Side-chain changes in a minibinder against a Vibrio glycoside hydrolase

The target is a glycoside hydrolase family 36 protein from an unclassified Vibrio, possibly just one domain of it.

Target sequence: PIRNGVTQDAPIGWCSWYAYYADVTEQNVLENVDCMQDKLKDLEWVLLDDGYQAFMGDWLTPSDKFSGGVKELIQNIRAKGKKPAIWMAPFIAQPESEVFKQHPEWFVRHPDGQLLKAEDVTYGGWRCTPWYILDTSNPEVQDHLTHVVSVMRLEWGVELFKLDANYWGTLKGKRSQSGITGVEAYRLGMEAIA

Starting binder: SSLTLDFLGLTVRIEARRGIVTVEVEDEDGRVQRATMPFAELAERAMIFDFRDDRGRDVRLVFERAPTPDPDRELDPDDVQALRRTIWLRF

Predicted complex (target, then binder):
Amino acid sequence: PIRNGVTQDAPIGWCSWYAYYADVTEQNVLENVDCMQDKLKDLEWVLLDDGYQAFMGDWLTPSDKFSGGVKELIQNIRAKGKKPAIWMAPFIAQPESEVFKQHPEWFVRHPDGQLLKAEDVTYGGWRCTPWYILDTSNPEVQDHLTHVVSVMRLEWGVELFKLDANYWGTLKGKRSQSGITGVEAYRLGMEAIA
Amino acid sequence: SSLTLDFLGLTVRIEARRGIVTVEVEDEDGRVQRATMPFAELAERAMIFDFRDDRGRDVRLVFERAPTPDPDRELDPDDVQALRRTIWLRF
């Protein structure tokens, strides 16, 4: 890739997406970390990309392929001397997720009151569609995002976050805070995560 | 189309017009970094910006074409959502 900003050292490491895509498993990750320790000692980072979570939106719930738990996997990565990073798409959720089922009021709506689906107004996403958009003007959503990231940082030990699908969080729509724009709501969501 | 975002002490301006994508990032010290690239090139390349946020943490902004799982689906090169935009935060 071409860089067009102030250059910094990029993390040197392994990313599950390019080997396994969404089919990544707990065992795949551990096997690659062991290989890194033996053959590729200079690679510090292990990025757990899309596929570890049960559903888009339920970032703390492991998929069936991670039955030993994502927290435990992250801790094992650290125990093997590597630095864990995790992928998440914080502002979108699929309808099968618990966050969507239990809190439909946390999601952005059209002016007529129907839940906003990304595909109705723009590119609808590349996996686990349709995507619905979290209403980050809602203090409960902000608290939820803060909680998710805090658990990953402080309980799991994740050191680096790859946040994806960011600008879907800016989509125009009706939110719980009257008069707020999607861009303003996005700022509040990012503040809650950071 | 265009989009301007303010977050973490950064202002990000994105313009996608006539198949050309321009991204400009300004920090709170007024330092500006800019990149321009045809949308077609973002299928294989990315625009990467490295900054510090308003708390001094390293932030990397990455702009590339969003994945399409269906080979028959075309992305609108002038729709800013057609950019897969990732942000890397280090704590």

All structures and binding effects described here come from computation rather than measurement.

The first mutant combines L5I and L8I. In the parent, the best design so far, binder L5 rests against target Y167, T170, V183 and Y186, and L8 against target A194. The mutant is far inferior by the score. I5 only grazes Y167 and T170, and I8 grazes M190. Isoleucine branches closer to the backbone than leucine, which may spoil the fit, though either change could be responsible.

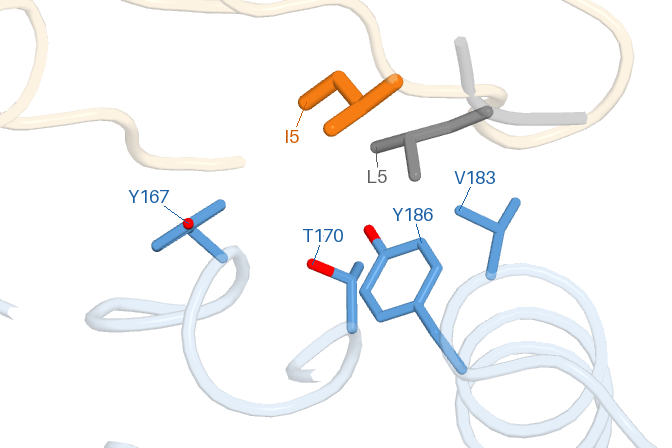
L5I beside target Y167, T170, V183 and Y186, with the old side chain gray, the new one orange and target residues blue. The close-ups each come from a single predicted structure, whose polar contacts are dashed; the text counts only contacts that most of the models share.

I87V shortens a binder strand residue that contacts target N166 and M190 and shares a backbone hydrogen bond with L163. The score is essentially unchanged. Valine gives up N166 but retains M190 and the backbone bond, suggesting that the extra carbon matters little. The parent stays.

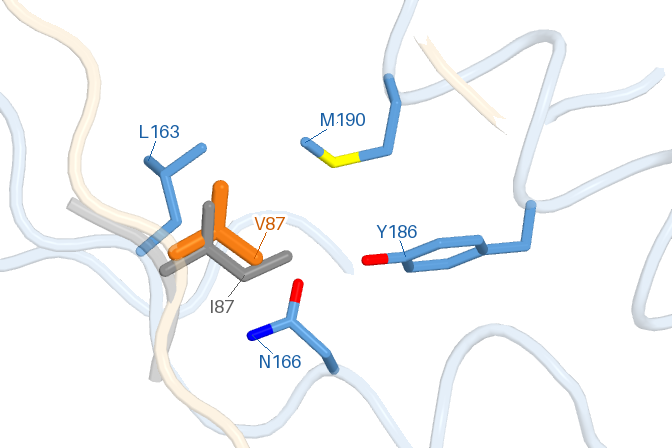
I87V with target L163, N166, Y186 and M190.

F7Y and R90N come together. Binder F7 lies against target Y186, R187 and M190, while R90 touches W45 and L160 near the similarly charged K83. By the score, this pair is greatly inferior, and no reliable binding pose emerges. Burying a tyrosine hydroxyl could be costly, as could shortening residue 90, but the effects cannot be separated.

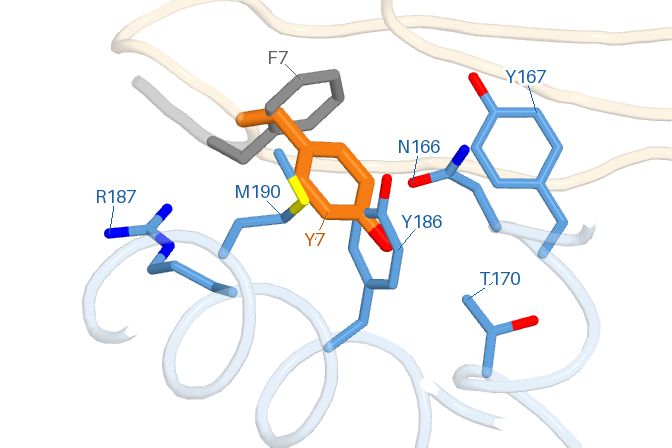
F7Y overlaid on the parent's pose, with target N166, Y167, T170, Y186, R187 and M190.

R34A and D50H alter binder R34, which has no consistent target contact, and D50, which brushes target R3. The result is much inferior to the parent. The binder shifts: A34 hydrogen-bonds to target N4 through backbone, H50 skims P1 and I2, and binder L5 leaves target V183 and Y186. New contacts near the target's N-terminus apparently fail to replace the lost hydrophobic packing.

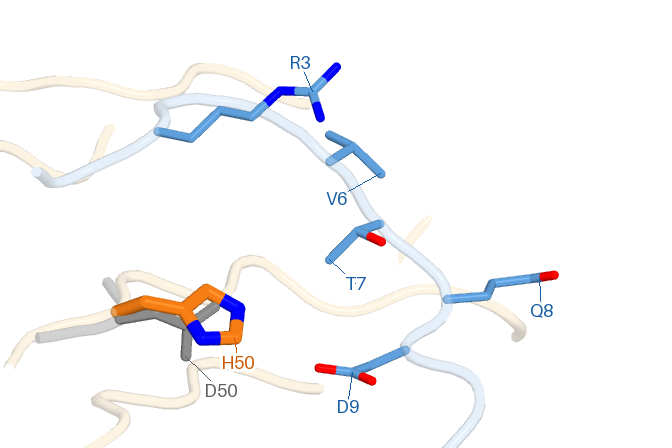
D50H with target R3, V6, T7, Q8 and D9.

D50A changes the same lightly engaged aspartate, alongside Q81W. Binder Q81 touches target T122, Y167, W168 and L171 and hydrogen-bonds to the backbone of Y167. The score rates this mutant inferior. W81 settles against Y123, Y167 and W168, but the pose moves, taking binder L5 off target V183 and Y186, and F7 off M190. Tryptophan may be too bulky here, although D50A could contribute.

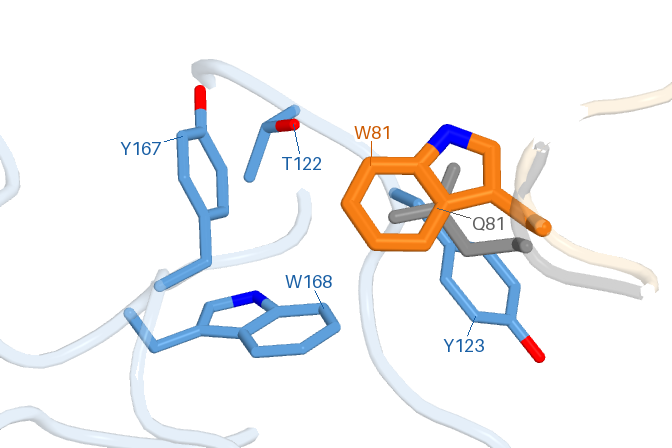
Q81W with target T122, Y123, Y167 and W168, the old binder overlaid on the new pose.

D79E adds one methylene to a binder loop residue that hydrogen-bonds to target T122. It proves far inferior by the score. E79 finds no lasting partner, the binder moves, and its L5 loses target Y167 and V183. The longer side chain may disturb the loop, but the contacts do not fully explain so large an effect.

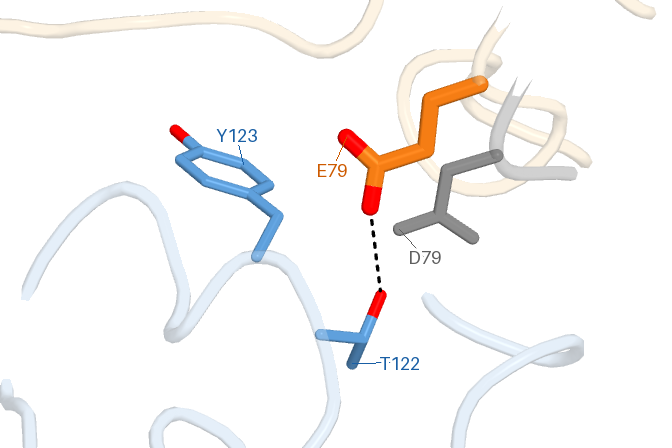
D79E with target T122 and Y123.

F91L replaces the binder's terminal ring, which contacts target V149, R153, F161 and A194, on a residue whose backbone pairs with E159. Mutant and parent score about equally. Leucine still touches R153 and F161 and gains a backbone hydrogen bond to R153. The ring seems dispensable, but the starting design remains the parent.

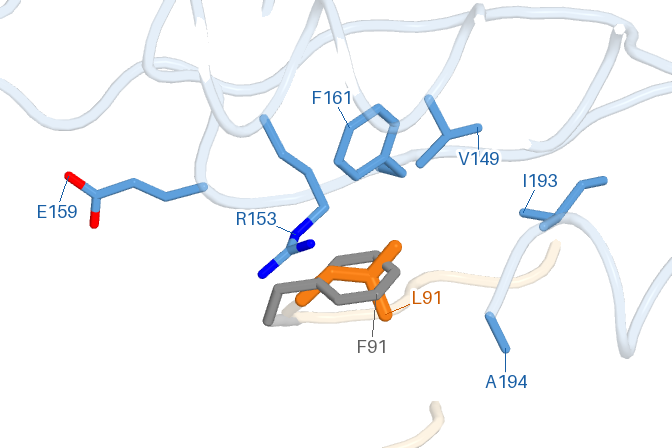
F91L with target V149, R153, E159, F161, I193 and A194.

F63A removes a binder ring that leans on target Y167. This mutant is markedly inferior by the score and has no dependable pose. One lost contact hardly accounts for that, so F63 may also support the binder's own fold.

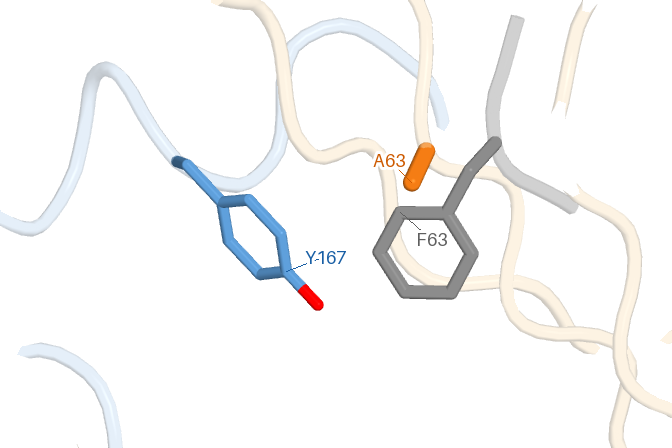
F63A overlaid on the parent's pose, with target Y167.

R85H changes a binder strand residue that lies against target Y167 and hydrogen-bonds through its backbone to N166. By the score, the mutant is superior. Histidine preserves both interactions, adds packing against N166 and forms a hydrogen bond to Y186. A compact polar ring probably suits this tyrosine-lined spot better than a long, flexible arginine. This mutant becomes the parent.

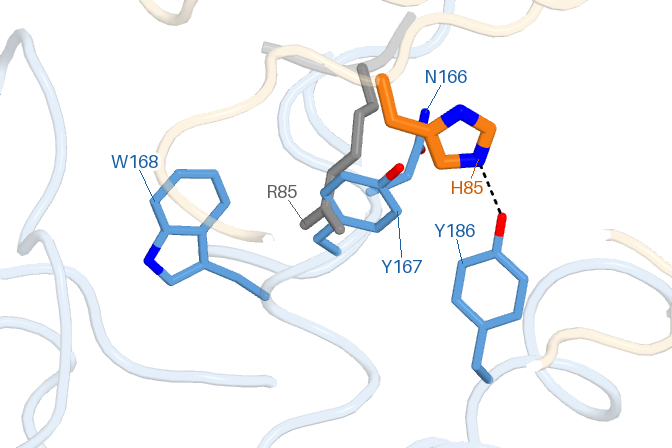
R85H with target N166, Y167, W168 and Y186.

V80A is paired with R90Q. Binder V80 just reaches target Y167, and R90 now rests on W45, still near K83. The score hardly moves. A80 remains marginal, while Q90 contacts W45 and L160. Removing the positive charge near K83 brings no evident benefit in this pair, and neither change is kept.

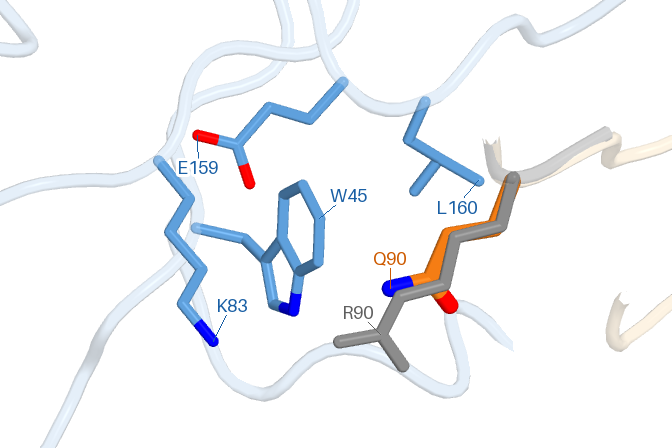
R90Q with target W45, K83, E159 and L160.

P69D and Q81A change two binder loop residues. P69 sits on target W126, and Q81 contacts T122, Y167 and W168 and bonds to the Y167 backbone. The pair is superior by the score. D69 only brushes W126, A81 retains T122 and Y167, and binder L5, I14 and F63 all lose contact with target Y167. These losses do not explain the gain. A small residue at 81 might ease crowding, but neither change is tested alone. Both join H85 in the new parent.

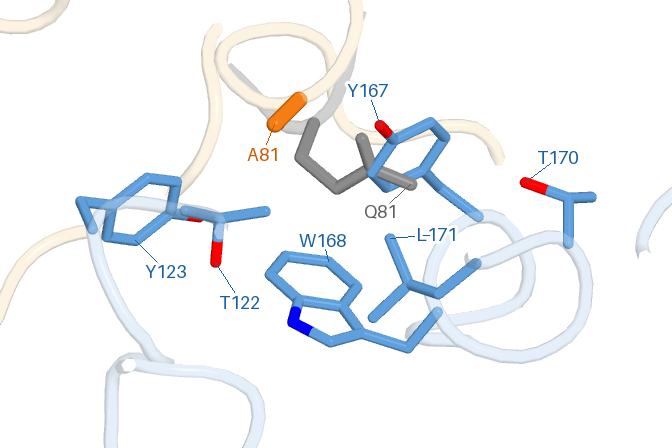
Q81A with target T122, Y123, Y167, W168, T170 and L171.

F91Y adds a hydroxyl to the binder ring beside target V149, R153, F161 and A194. It is on a par with the parent. Tyrosine keeps those neighbors and hydrogen-bonds to the I193 backbone, while the backbone pairing with E159 disappears, perhaps an even trade. F91 stays.

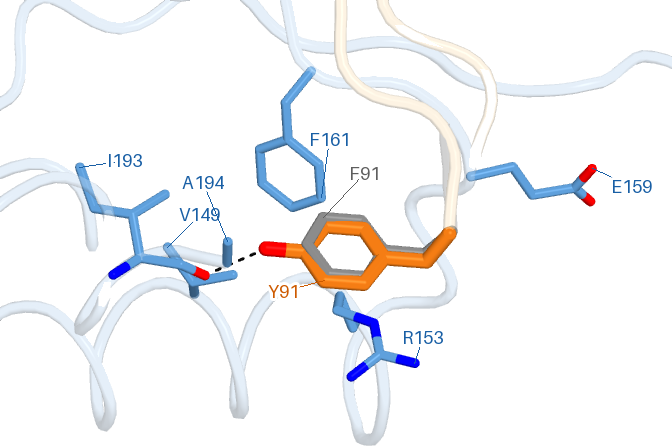
F91Y with target V149, R153, E159, F161, I193 and A194.

L8I now appears alone, at the binder loop position touching target A194. The score shows no real difference, and the change is dropped. I8 makes only glancing contact with A194. This tolerance points to L5I as the likelier cause of the first mutant's large decline, although the parent has since changed.

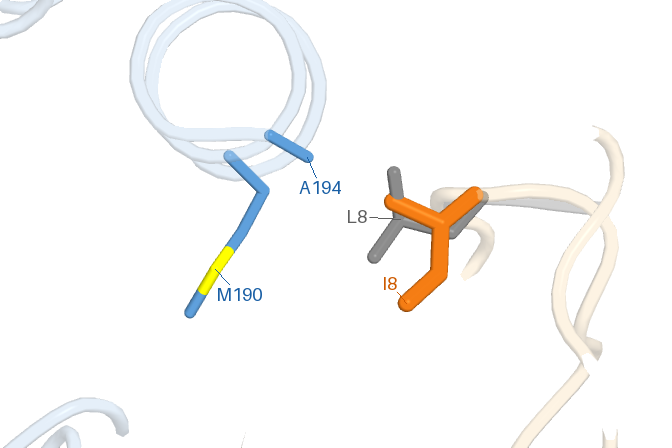
L8I with target M190 and A194.

R57M and F91E alter binder R57, which touches target A194, and again F91, against V149, R153, F161 and A194. The mutant scores level with the parent, which is retained. M57 keeps A194, but E91 scarcely reaches R153 and E159. Unless M57 compensates, the terminal residue's packing appears to contribute little.

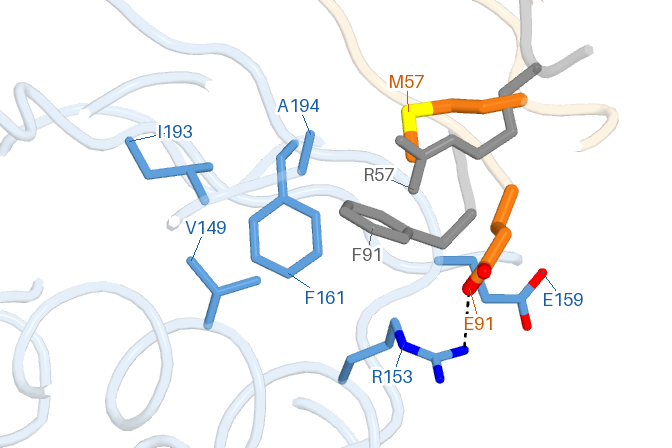
F91E, from the mutant also carrying R57M, with target V149, R153, E159, F161, I193 and A194.

L3I accompanies a repeat of I87V. Binder L3 touches target Y167, and I87 contacts M190 and pairs with the L163 backbone. The outcome is a near tie. I3 extends its contacts to T170 and V183, and V87 preserves both interactions, but binder H85 loses target Y167. Gains and losses may cancel, and neither change is adopted.

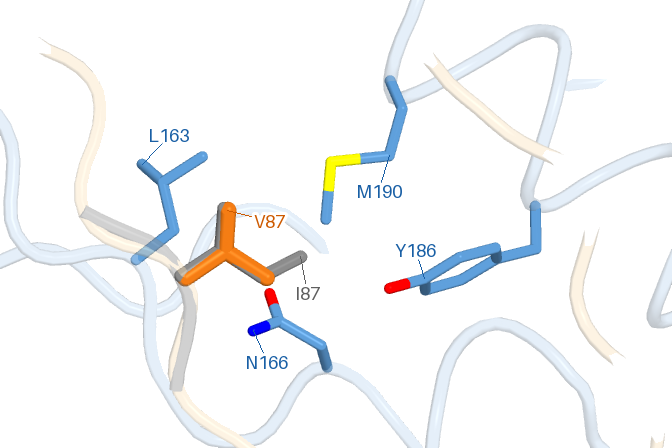
I87V with target L163, N166, Y186 and M190.

The best design overall carries P69D, Q81A and R85H. It is far superior to the start by the score, and its interface is predicted with confidence.

Final binder: SSLTLDFLGLTVRIEARRGIVTVEVEDEDGRVQRATMPFAELAERAMIFDFRDDRGRDVRLVFERAPTDDPDRELDPDDVAALRHTIWLRF

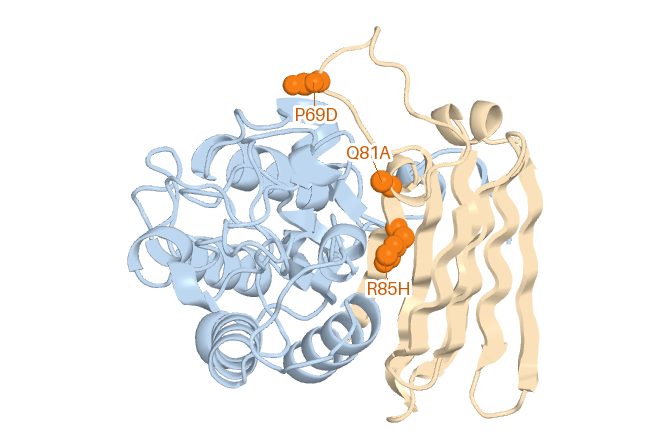
The final complex, with the target pale blue, the binder pale orange and side chains that differ from the start as orange spheres.

For this target, the predictions favor a binder strand that pairs with the target's backbone, through residue 87 to L163 and residue 89 to F161. Along that strand, binder R84 forms a salt bridge with target D164, and W88 covers P11, L47, L160 and K162, though none of binder R84, W88 and L89 is varied. The clearest single gain is histidine at binder 85, nestled among target N166, Y167 and Y186.

The models also favor hydrophobic cover for target V183, Y186 and M190, supplied by binder L5 and F7. Every mutant with a shifted pose loses some of L5's packing and scores lower. Alanine at binder 81, beside target T122 and Y167, is favored together with aspartate at 69. Binder position 87 accepts isoleucine or valine, 8 accepts leucine or isoleucine, and 91 tolerates varied side chains.

The predictions argue against removing the binder's F63 ring or lengthening D79. They also discourage L5I, F7Y, Q81W and replacing D50, with less certainty because each comes paired with another change.